# Substitutions in a minibinder against a cupin type-2 domain-containing protein

The target was a cupin type-2 domain-containing protein from the PVC group.

Target sequence: MKNKFLLIGLFAATSLFSEETWVHPHDDMKQYSMHGNFQKGLATKSMGAKEFEVWRASIAVGSKTPLHVHETEEVFIVLKGKIHAVVGDQEFDCIAPATLICPANIPHQLINIGDEPTDQILVLGVDSKIHNMNGDEMKLPWRE

Starting binder sequence: VPGVTPPAEQLVQLARGVAEKGPAAAELYREPDFRRFARRALRGVTDPEDRALVRRVFLPDDQ

The two are predicted to dock like this:
């Protein structure tokens, strides 16, 4: 009897302590797909992030992001592939490994110009709204 | 590279979208980095109506 009650109490306490809101394993994270763009929310506001969101993204061969703006600075860490980046009136080839800094509210677009899918980490403000070129806020399902 | 939108076209398209949303939306574009981009890209805008729109929406205090 004593061991059964202790085991139940320990399991409940262990379950309480094992519900870690700060550690988010990547296994089973949902990947979202839109027009050859693949996105995961690694750390988002809905996951408990307070200052920064972090996404993982991939652009398929022959694909590109839409032209859009972010309300905060966005940092791209390109881990794989070759990206032609349009940032306002400037253009660059970002060949992995590379870091790109996109200023707030400057229109930007990433185009896969390589022969493999890209792999990048994105960092932005947790409250950053993303707008299309019609001025409408884009709904991004990996943020919810 | 295919699919690149020229800076002047970017600026006019964004100005039209922001103008439709109203003055509050334009406040997002008061930051120095954006205004610097807007002044550079405006040089490529040739239509007088488009130039006036861009100035009204993004550069209202420019002399």
């Amino acid at each position: 009897m004593k061991n059964k009650f202790l085991l139940i109490g320990l399991f409940a306490a262990t379950s309480l302590f094992s519900e870690e809101t700060w550690v988010h394993p990547h296994d089973d994270m949902k990947q979202y797909s839109m027009h050859g763009n693949f996105q995961k929310g690694l750390a988002t506001k809905s996951m408990g992030a307070k200052e920064f969101e972090v996404w993982r993204a991939s652009i398929a061969v022959g694909s590109k992001t839409p032209l859009h703006v972010h309300e905060t600075e966005e940092v791209f860490i390109v881990l794989k592939g070759k990206i032609h980046a349009v940032v306002g009136d400037q253009e660059f080839d970002c060949i992995a490994p590379a870091t790109l800094i996109c200023p707030a509210n400057i229109p930007h677009q990433l185009i896969n110009i390589g022969d493999e899918p890209t792999d990048q980490i994105l960092v932005l403000g947790v409250d950053s709204k993303i707008h299309n070129m019609n001025g409408d806020e884009m709904k991004l399902p990996w943020r919810e | 590279v295919p699919g690149v939108t020229p800076p002047a076209e970017q600026l006019v398209q964004l100005a039209r979208g922001v103008a439709e949303k109203g003055p509050a939306a334009a406040e997002l574009y008061r930051e120095p980095d954006f205004r610097r981009f807007a002044r550079r890209a405006l040089r490529g805008v040739t239509d007088p109506e488009d130039r006036a729109l861009v100035r009204r929406v993004f550069l209202p205090d420019d002399q």

All structures and binding effects described here were computed, and none were measured.

## Step 1: K21N+F34T

K21N+F34T lowered predicted affinity relative to the starting binder. In helix 1, N21 hydrogen-bonded to the backbone of target G135 but gave up the lysine's salt bridge with target D136. In helix 3, T34 traded packing against target I106 for a hydrogen bond to the target's N105 backbone. This step could not separate their effects.

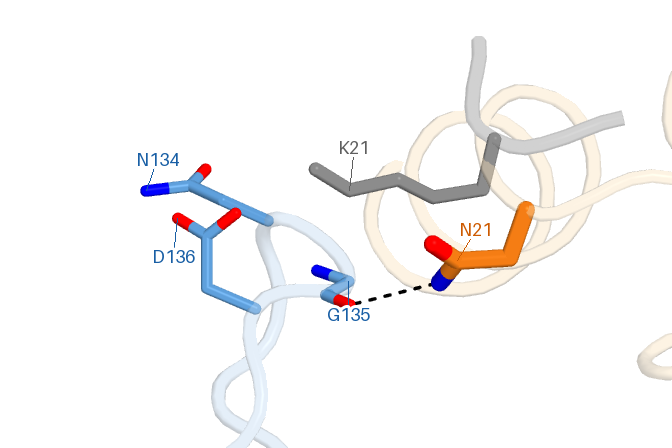
Binder K21N beside target N134, G135 and D136, with the old side chain in gray, the new one in orange and target residues in blue. Here and below, any dashes link polar atoms that lie close in one sampled model; only those that persist from model to model count as bonds in the text.

## Step 2: R40H

With R40H, the binder was less likely to bind, by the model. The histidine, in helix 3, still lay against target D89, but the salt bridge disappeared. Being shorter and mostly uncharged, it was probably a poorer partner for the carboxylate.

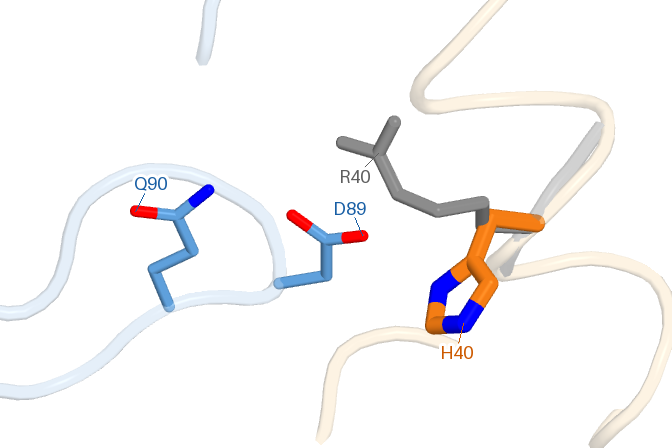
Binder R40H with target D89 and Q90.

## Step 3: F34T

F34T alone gave lower predicted affinity. T34 again bonded to the backbone of target N105, while target I106 lost its packing with binder F34 and F37. Binder Y29 shifted from target N105 to V69, and binder L14 reached target P107. These gains apparently did not offset uncovering the hydrophobic I106.

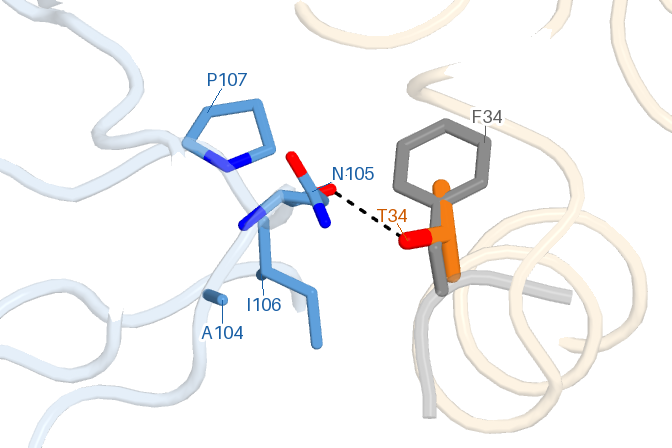
Binder F34T with target A104, N105, I106 and P107.

## Step 4: G17Y

G17Y made binding far less likely in the model. The helix 1 glycine had only grazed the target, whereas tyrosine rested against target H131, N134 and G135. However, binder K21 lost its salt bridge to target D136, and binder F37 left target I106, suggesting that the bulky ring disturbed the fit.

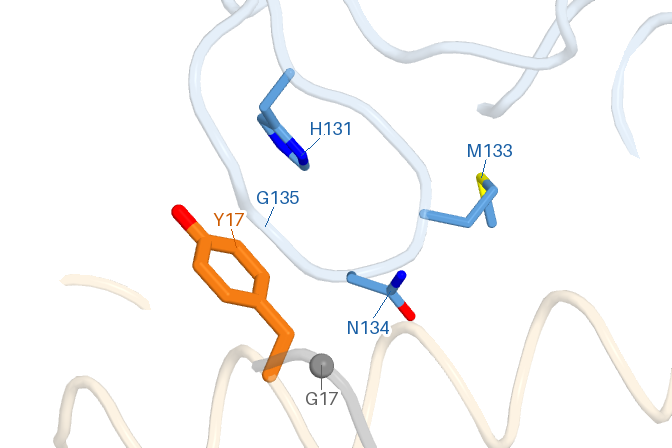
Binder G17Y with target H131, M133, N134 and G135.

## Step 5: L14Y+L28I

Predicted affinity fell with L14Y+L28I. Y14, in helix 1, kept target M133 and added V69. I28, in helix 2, lost the leucine's contact with target E71 and its backbone hydrogen bond to target N105. Binder Q10 also lost its bond to the target's G88 backbone. Either substitution could have been responsible.

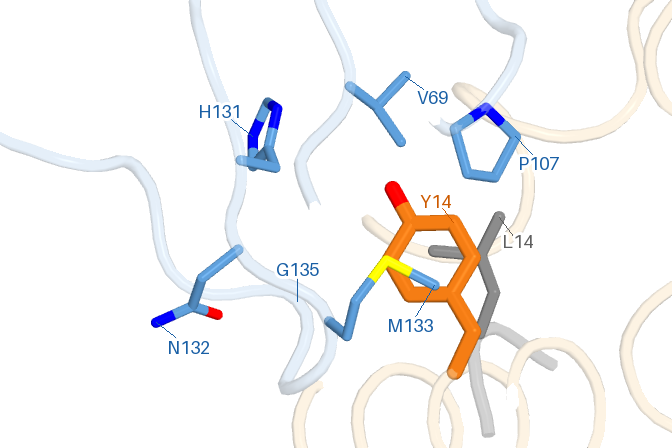
Binder L14Y with target V69, P107, H131 and M133.

## Step 6: E31I

E31I left predicted affinity about the same. This loop position only brushed target N105 as glutamate, and A104 and N105 as isoleucine, so it probably contributed little either way. The starting binder remained the running best.

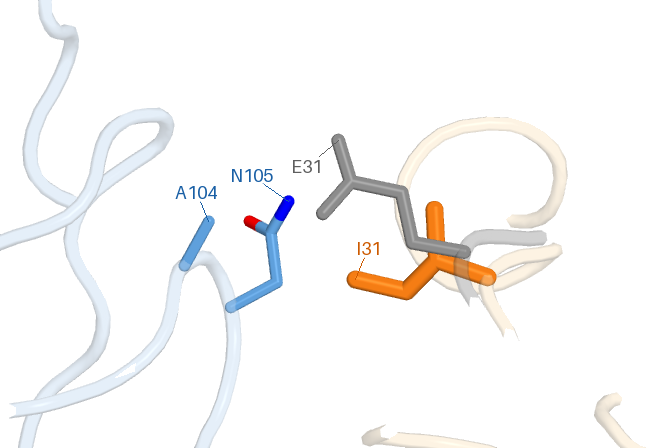
Binder E31I with target A104 and N105.

## Step 7: Q10F+R40P

Q10F+R40P gave much lower predicted affinity. F10, in helix 1, nestled among target L67, V69, P107 and M133 but could not keep the glutamine's hydrogen bond to the target's G88 backbone. P40 removed the salt bridge with target D89 and may have strained helix 3. Binder L28 and Y29 also disengaged from target N105. The loss could not be assigned to one substitution.

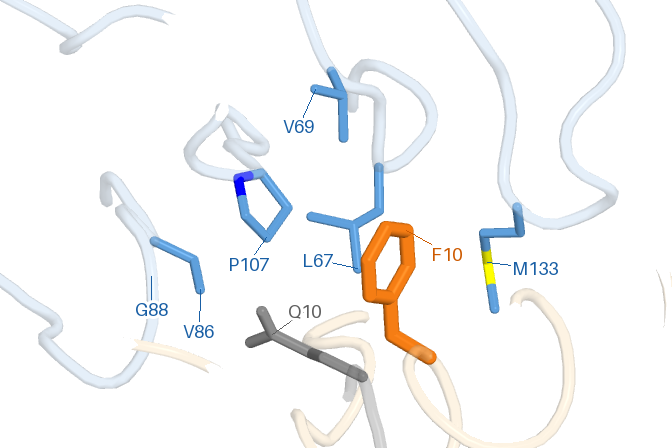
Binder Q10F with target L67, V69, G88, P107 and M133.

## Step 8: L28Q

L28Q raised predicted affinity and became the running best. Leucine had leaned on target E71. Glutamine kept the backbone hydrogen bond to target N105 and added side-chain hydrogen bonding and packing with that residue, which binder F34 now also touched. An amide can both donate and accept hydrogen bonds, which plausibly suited the asparagine.

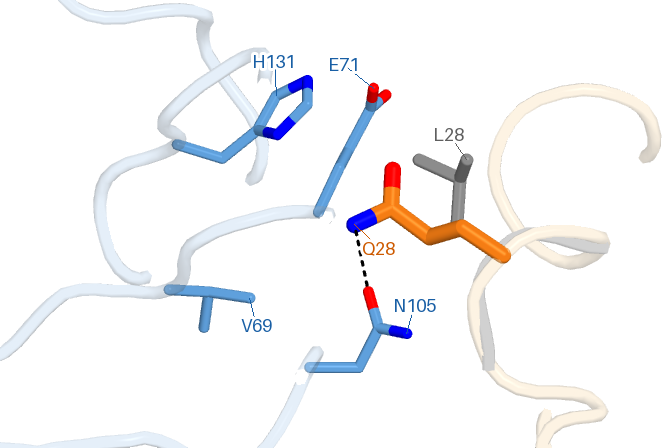
Binder L28Q with target V69, E71, N105 and H131.

## Step 9: F37Y

F37Y made no appreciable difference to predicted affinity and was not kept. In helix 3, either ring covered target G88, D89, I106 and P107, and the added hydroxyl made no evident hydrogen bond.

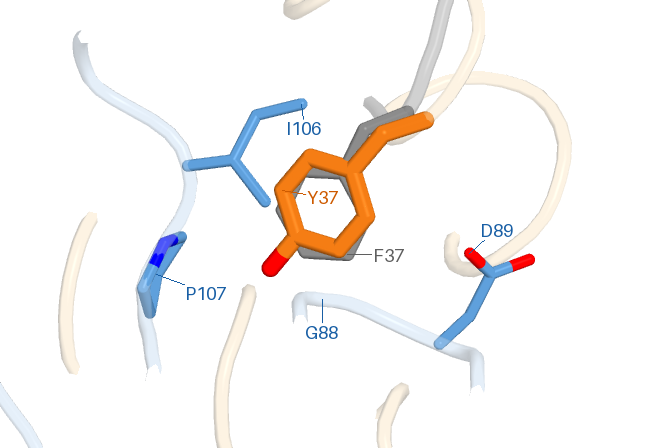
Binder F37Y with target G88, D89, I106 and P107.

## Step 10: K21L

The K21L variant was less likely to bind than the running best, by the model. Leucine stayed against target G135 but lost D136, and binder F34 slipped off target N105. A hydrocarbon side chain offered the aspartate no polar partner, which probably explained the decline.

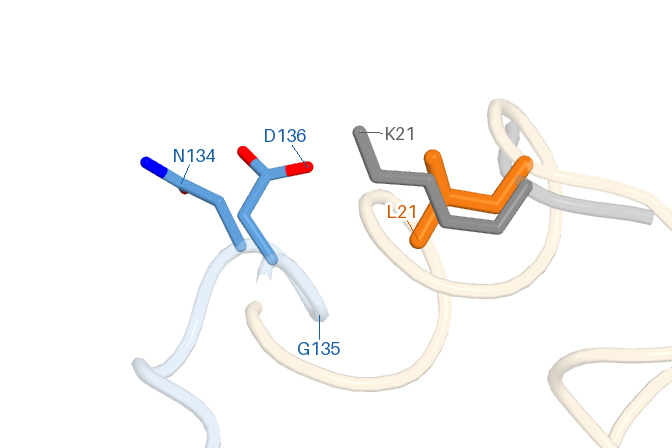
Binder K21L with target N134, G135 and D136.

## Step 11: Q13Y

Predicted affinity dropped after Q13Y. The helix 1 glutamine had packed against target M133, which tyrosine scarcely reached, and binder F34 again lost target N105. The rigid ring may have fitted less readily than the flexible glutamine.

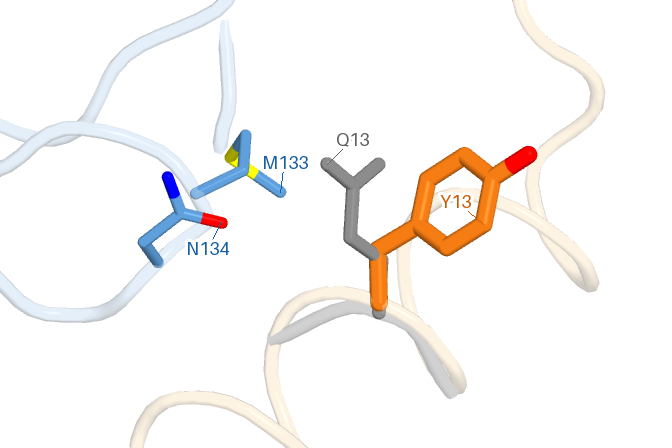
Binder Q13Y with target M133 and N134.

## Step 12: K21H

K21H made the binder more likely to bind, by the model, and joined L28Q in the running best. Histidine preserved packing with target G135 and D136, replaced the salt bridge with a hydrogen bond to D136, and also bonded to the G135 backbone. Well-placed polar groups thus seemed to matter more here than a positive charge.

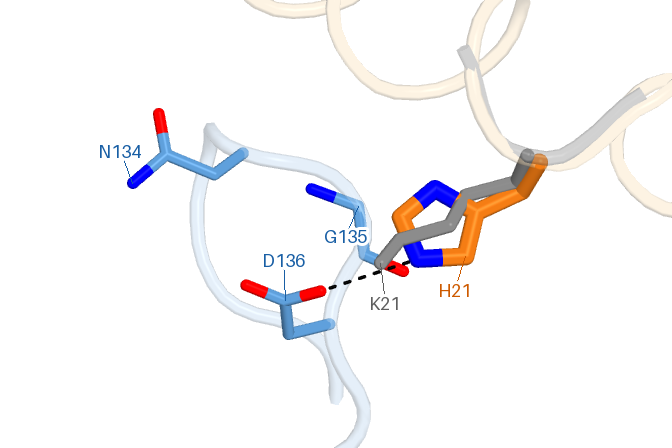
Binder K21H with target N134, G135 and D136.

## Step 13: H21L+D33R

H21L+D33R sharply lowered predicted affinity. L21 retained only packing with target G135, forfeiting the histidine's hydrogen bonds. R33, in helix 3, kept target P103 and added I106, while binder L14 lost a contact with target V69. The leucine was a likely contributor, given step 10, but D33R was not tested alone.

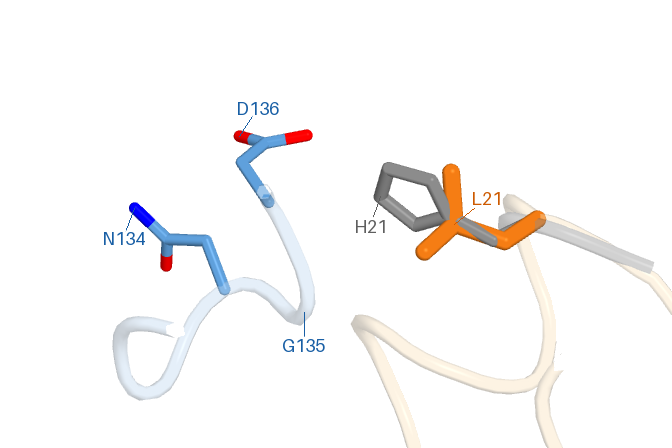
Binder H21L with target N134, G135 and D136.

## Step 14: F37Y

F37Y, now alongside Q28 and H21, again left predicted affinity essentially unchanged. The ring covered the same target patch, and binder Q10 gained contact with target P107. The running best retained F37.

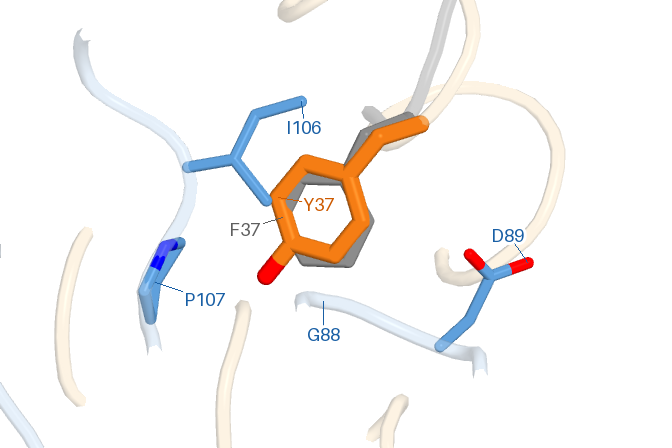
Binder F37Y with target G88, D89, I106 and P107.

## Step 15: Q28Y

With Q28Y, the model made binding much less likely. Tyrosine kept the backbone hydrogen bond to target N105 but lay against target E71, as leucine had, and lost the glutamine's side-chain interactions with N105. Binder F37 also left target I106. The site appeared to prefer a slender amide to a large ring.

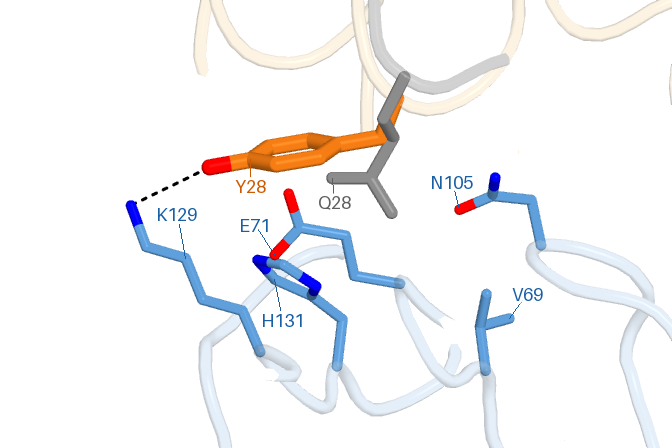
Binder Q28Y with target V69, E71, N105 and H131.

## Step 16: Q13I+L14V

Predicted affinity was far lower for Q13I+L14V. Both residues still touched target M133, but the shorter V14 no longer reached target V69. That small change hardly explained so large a loss. Adjacent β-branched residues may have destabilized helix 1, although neither was tested separately.

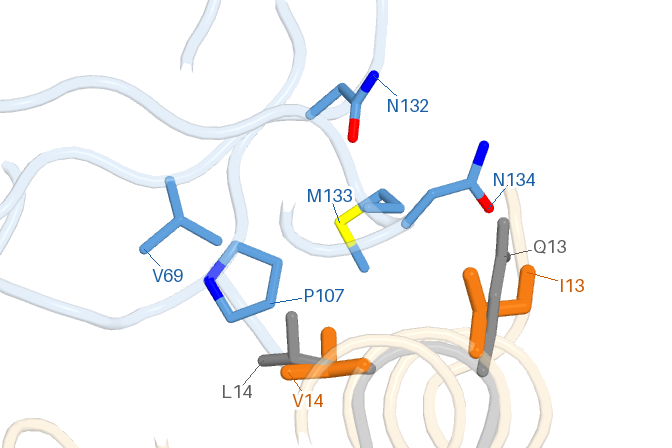
Binder Q13I+L14V with target V69, P107, M133 and N134.

## Step 17: F34T+F37Y

F34T+F37Y increased predicted affinity, and both substitutions entered the running best. T34 exchanged packing on target I106 for a hydrogen bond to the target's N105 backbone, and binder Q10 and L14 gained target P107. Y37 held the whole G88, D89, I106 and P107 patch on the target, whereas F37 had lost I106 in step 3. Keeping I106 covered may have let the new bond pay off. F37Y alone had been neutral, but F34T alone was not tested with Q28 and H21, which may also have helped.

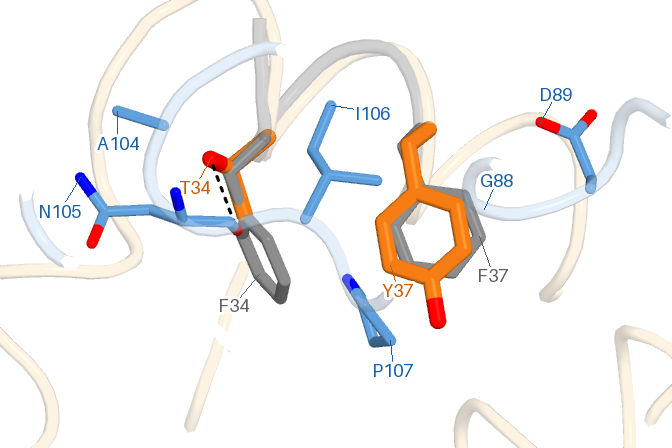
Binder F34T+F37Y with target G88, D89, N105, I106 and P107.

## Step 18: R40K

R40K reduced predicted affinity. Lysine preserved the salt bridge and packing with target D89, but binder Y37 lost contact with that residue. Charge alone therefore seemed insufficient, and arginine's longer, planar-tipped side chain may have fitted the site better.

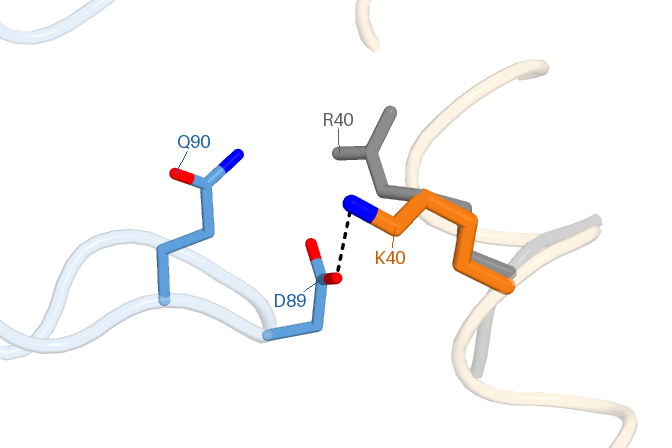
Binder R40K with target D89 and Q90.

## Final design and target preferences

The best design came from step 17 and carried K21H+L28Q+F34T+F37Y. Its predicted affinity was far higher than that of the starting binder, and its interface was modelled with confidence.

Final binder sequence: VPGVTPPAEQLVQLARGVAEHGPAAAEQYREPDTRRYARRALRGVTDPEDRALVRRVFLPDDQ

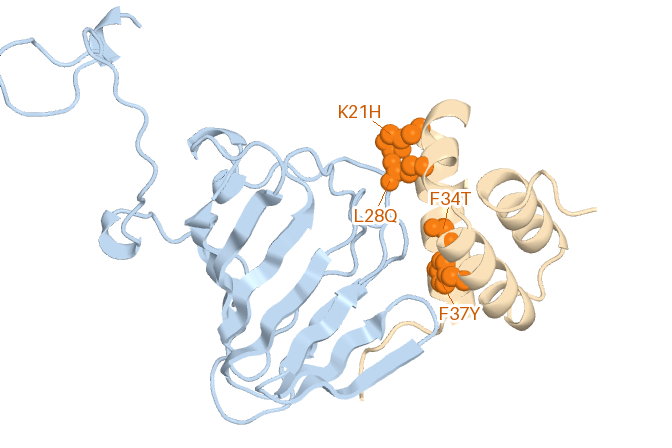
The final complex, with the target in pale blue, the binder in pale orange and side chains differing from the start as orange spheres.

The predictions favored precisely placed polar groups against the target's loops: binder H21 at G135 and D136, Q28 at N105, and R40 at D89. They also favored keeping an aromatic ring at binder position 37 over target I106 and P107. Binder T34, bonded to the target's N105 backbone, was favored only in the company of H21, Q28 and Y37.

The final model retained binder Q10 at the target's G88 backbone, and binder Q13 and L14 against target M133. Binder V1, V4, P7 and Y29 supplied further packing but were never varied, while position 31 appeared tolerant.

The predictions disfavored tyrosine at binder positions 13, 17 and 28, leucine at 21, histidine or lysine at 40, and the β-branched pair at 13 and 14. Extra packing was generally not rewarded when it came at the cost of a hydrogen bond or salt bridge.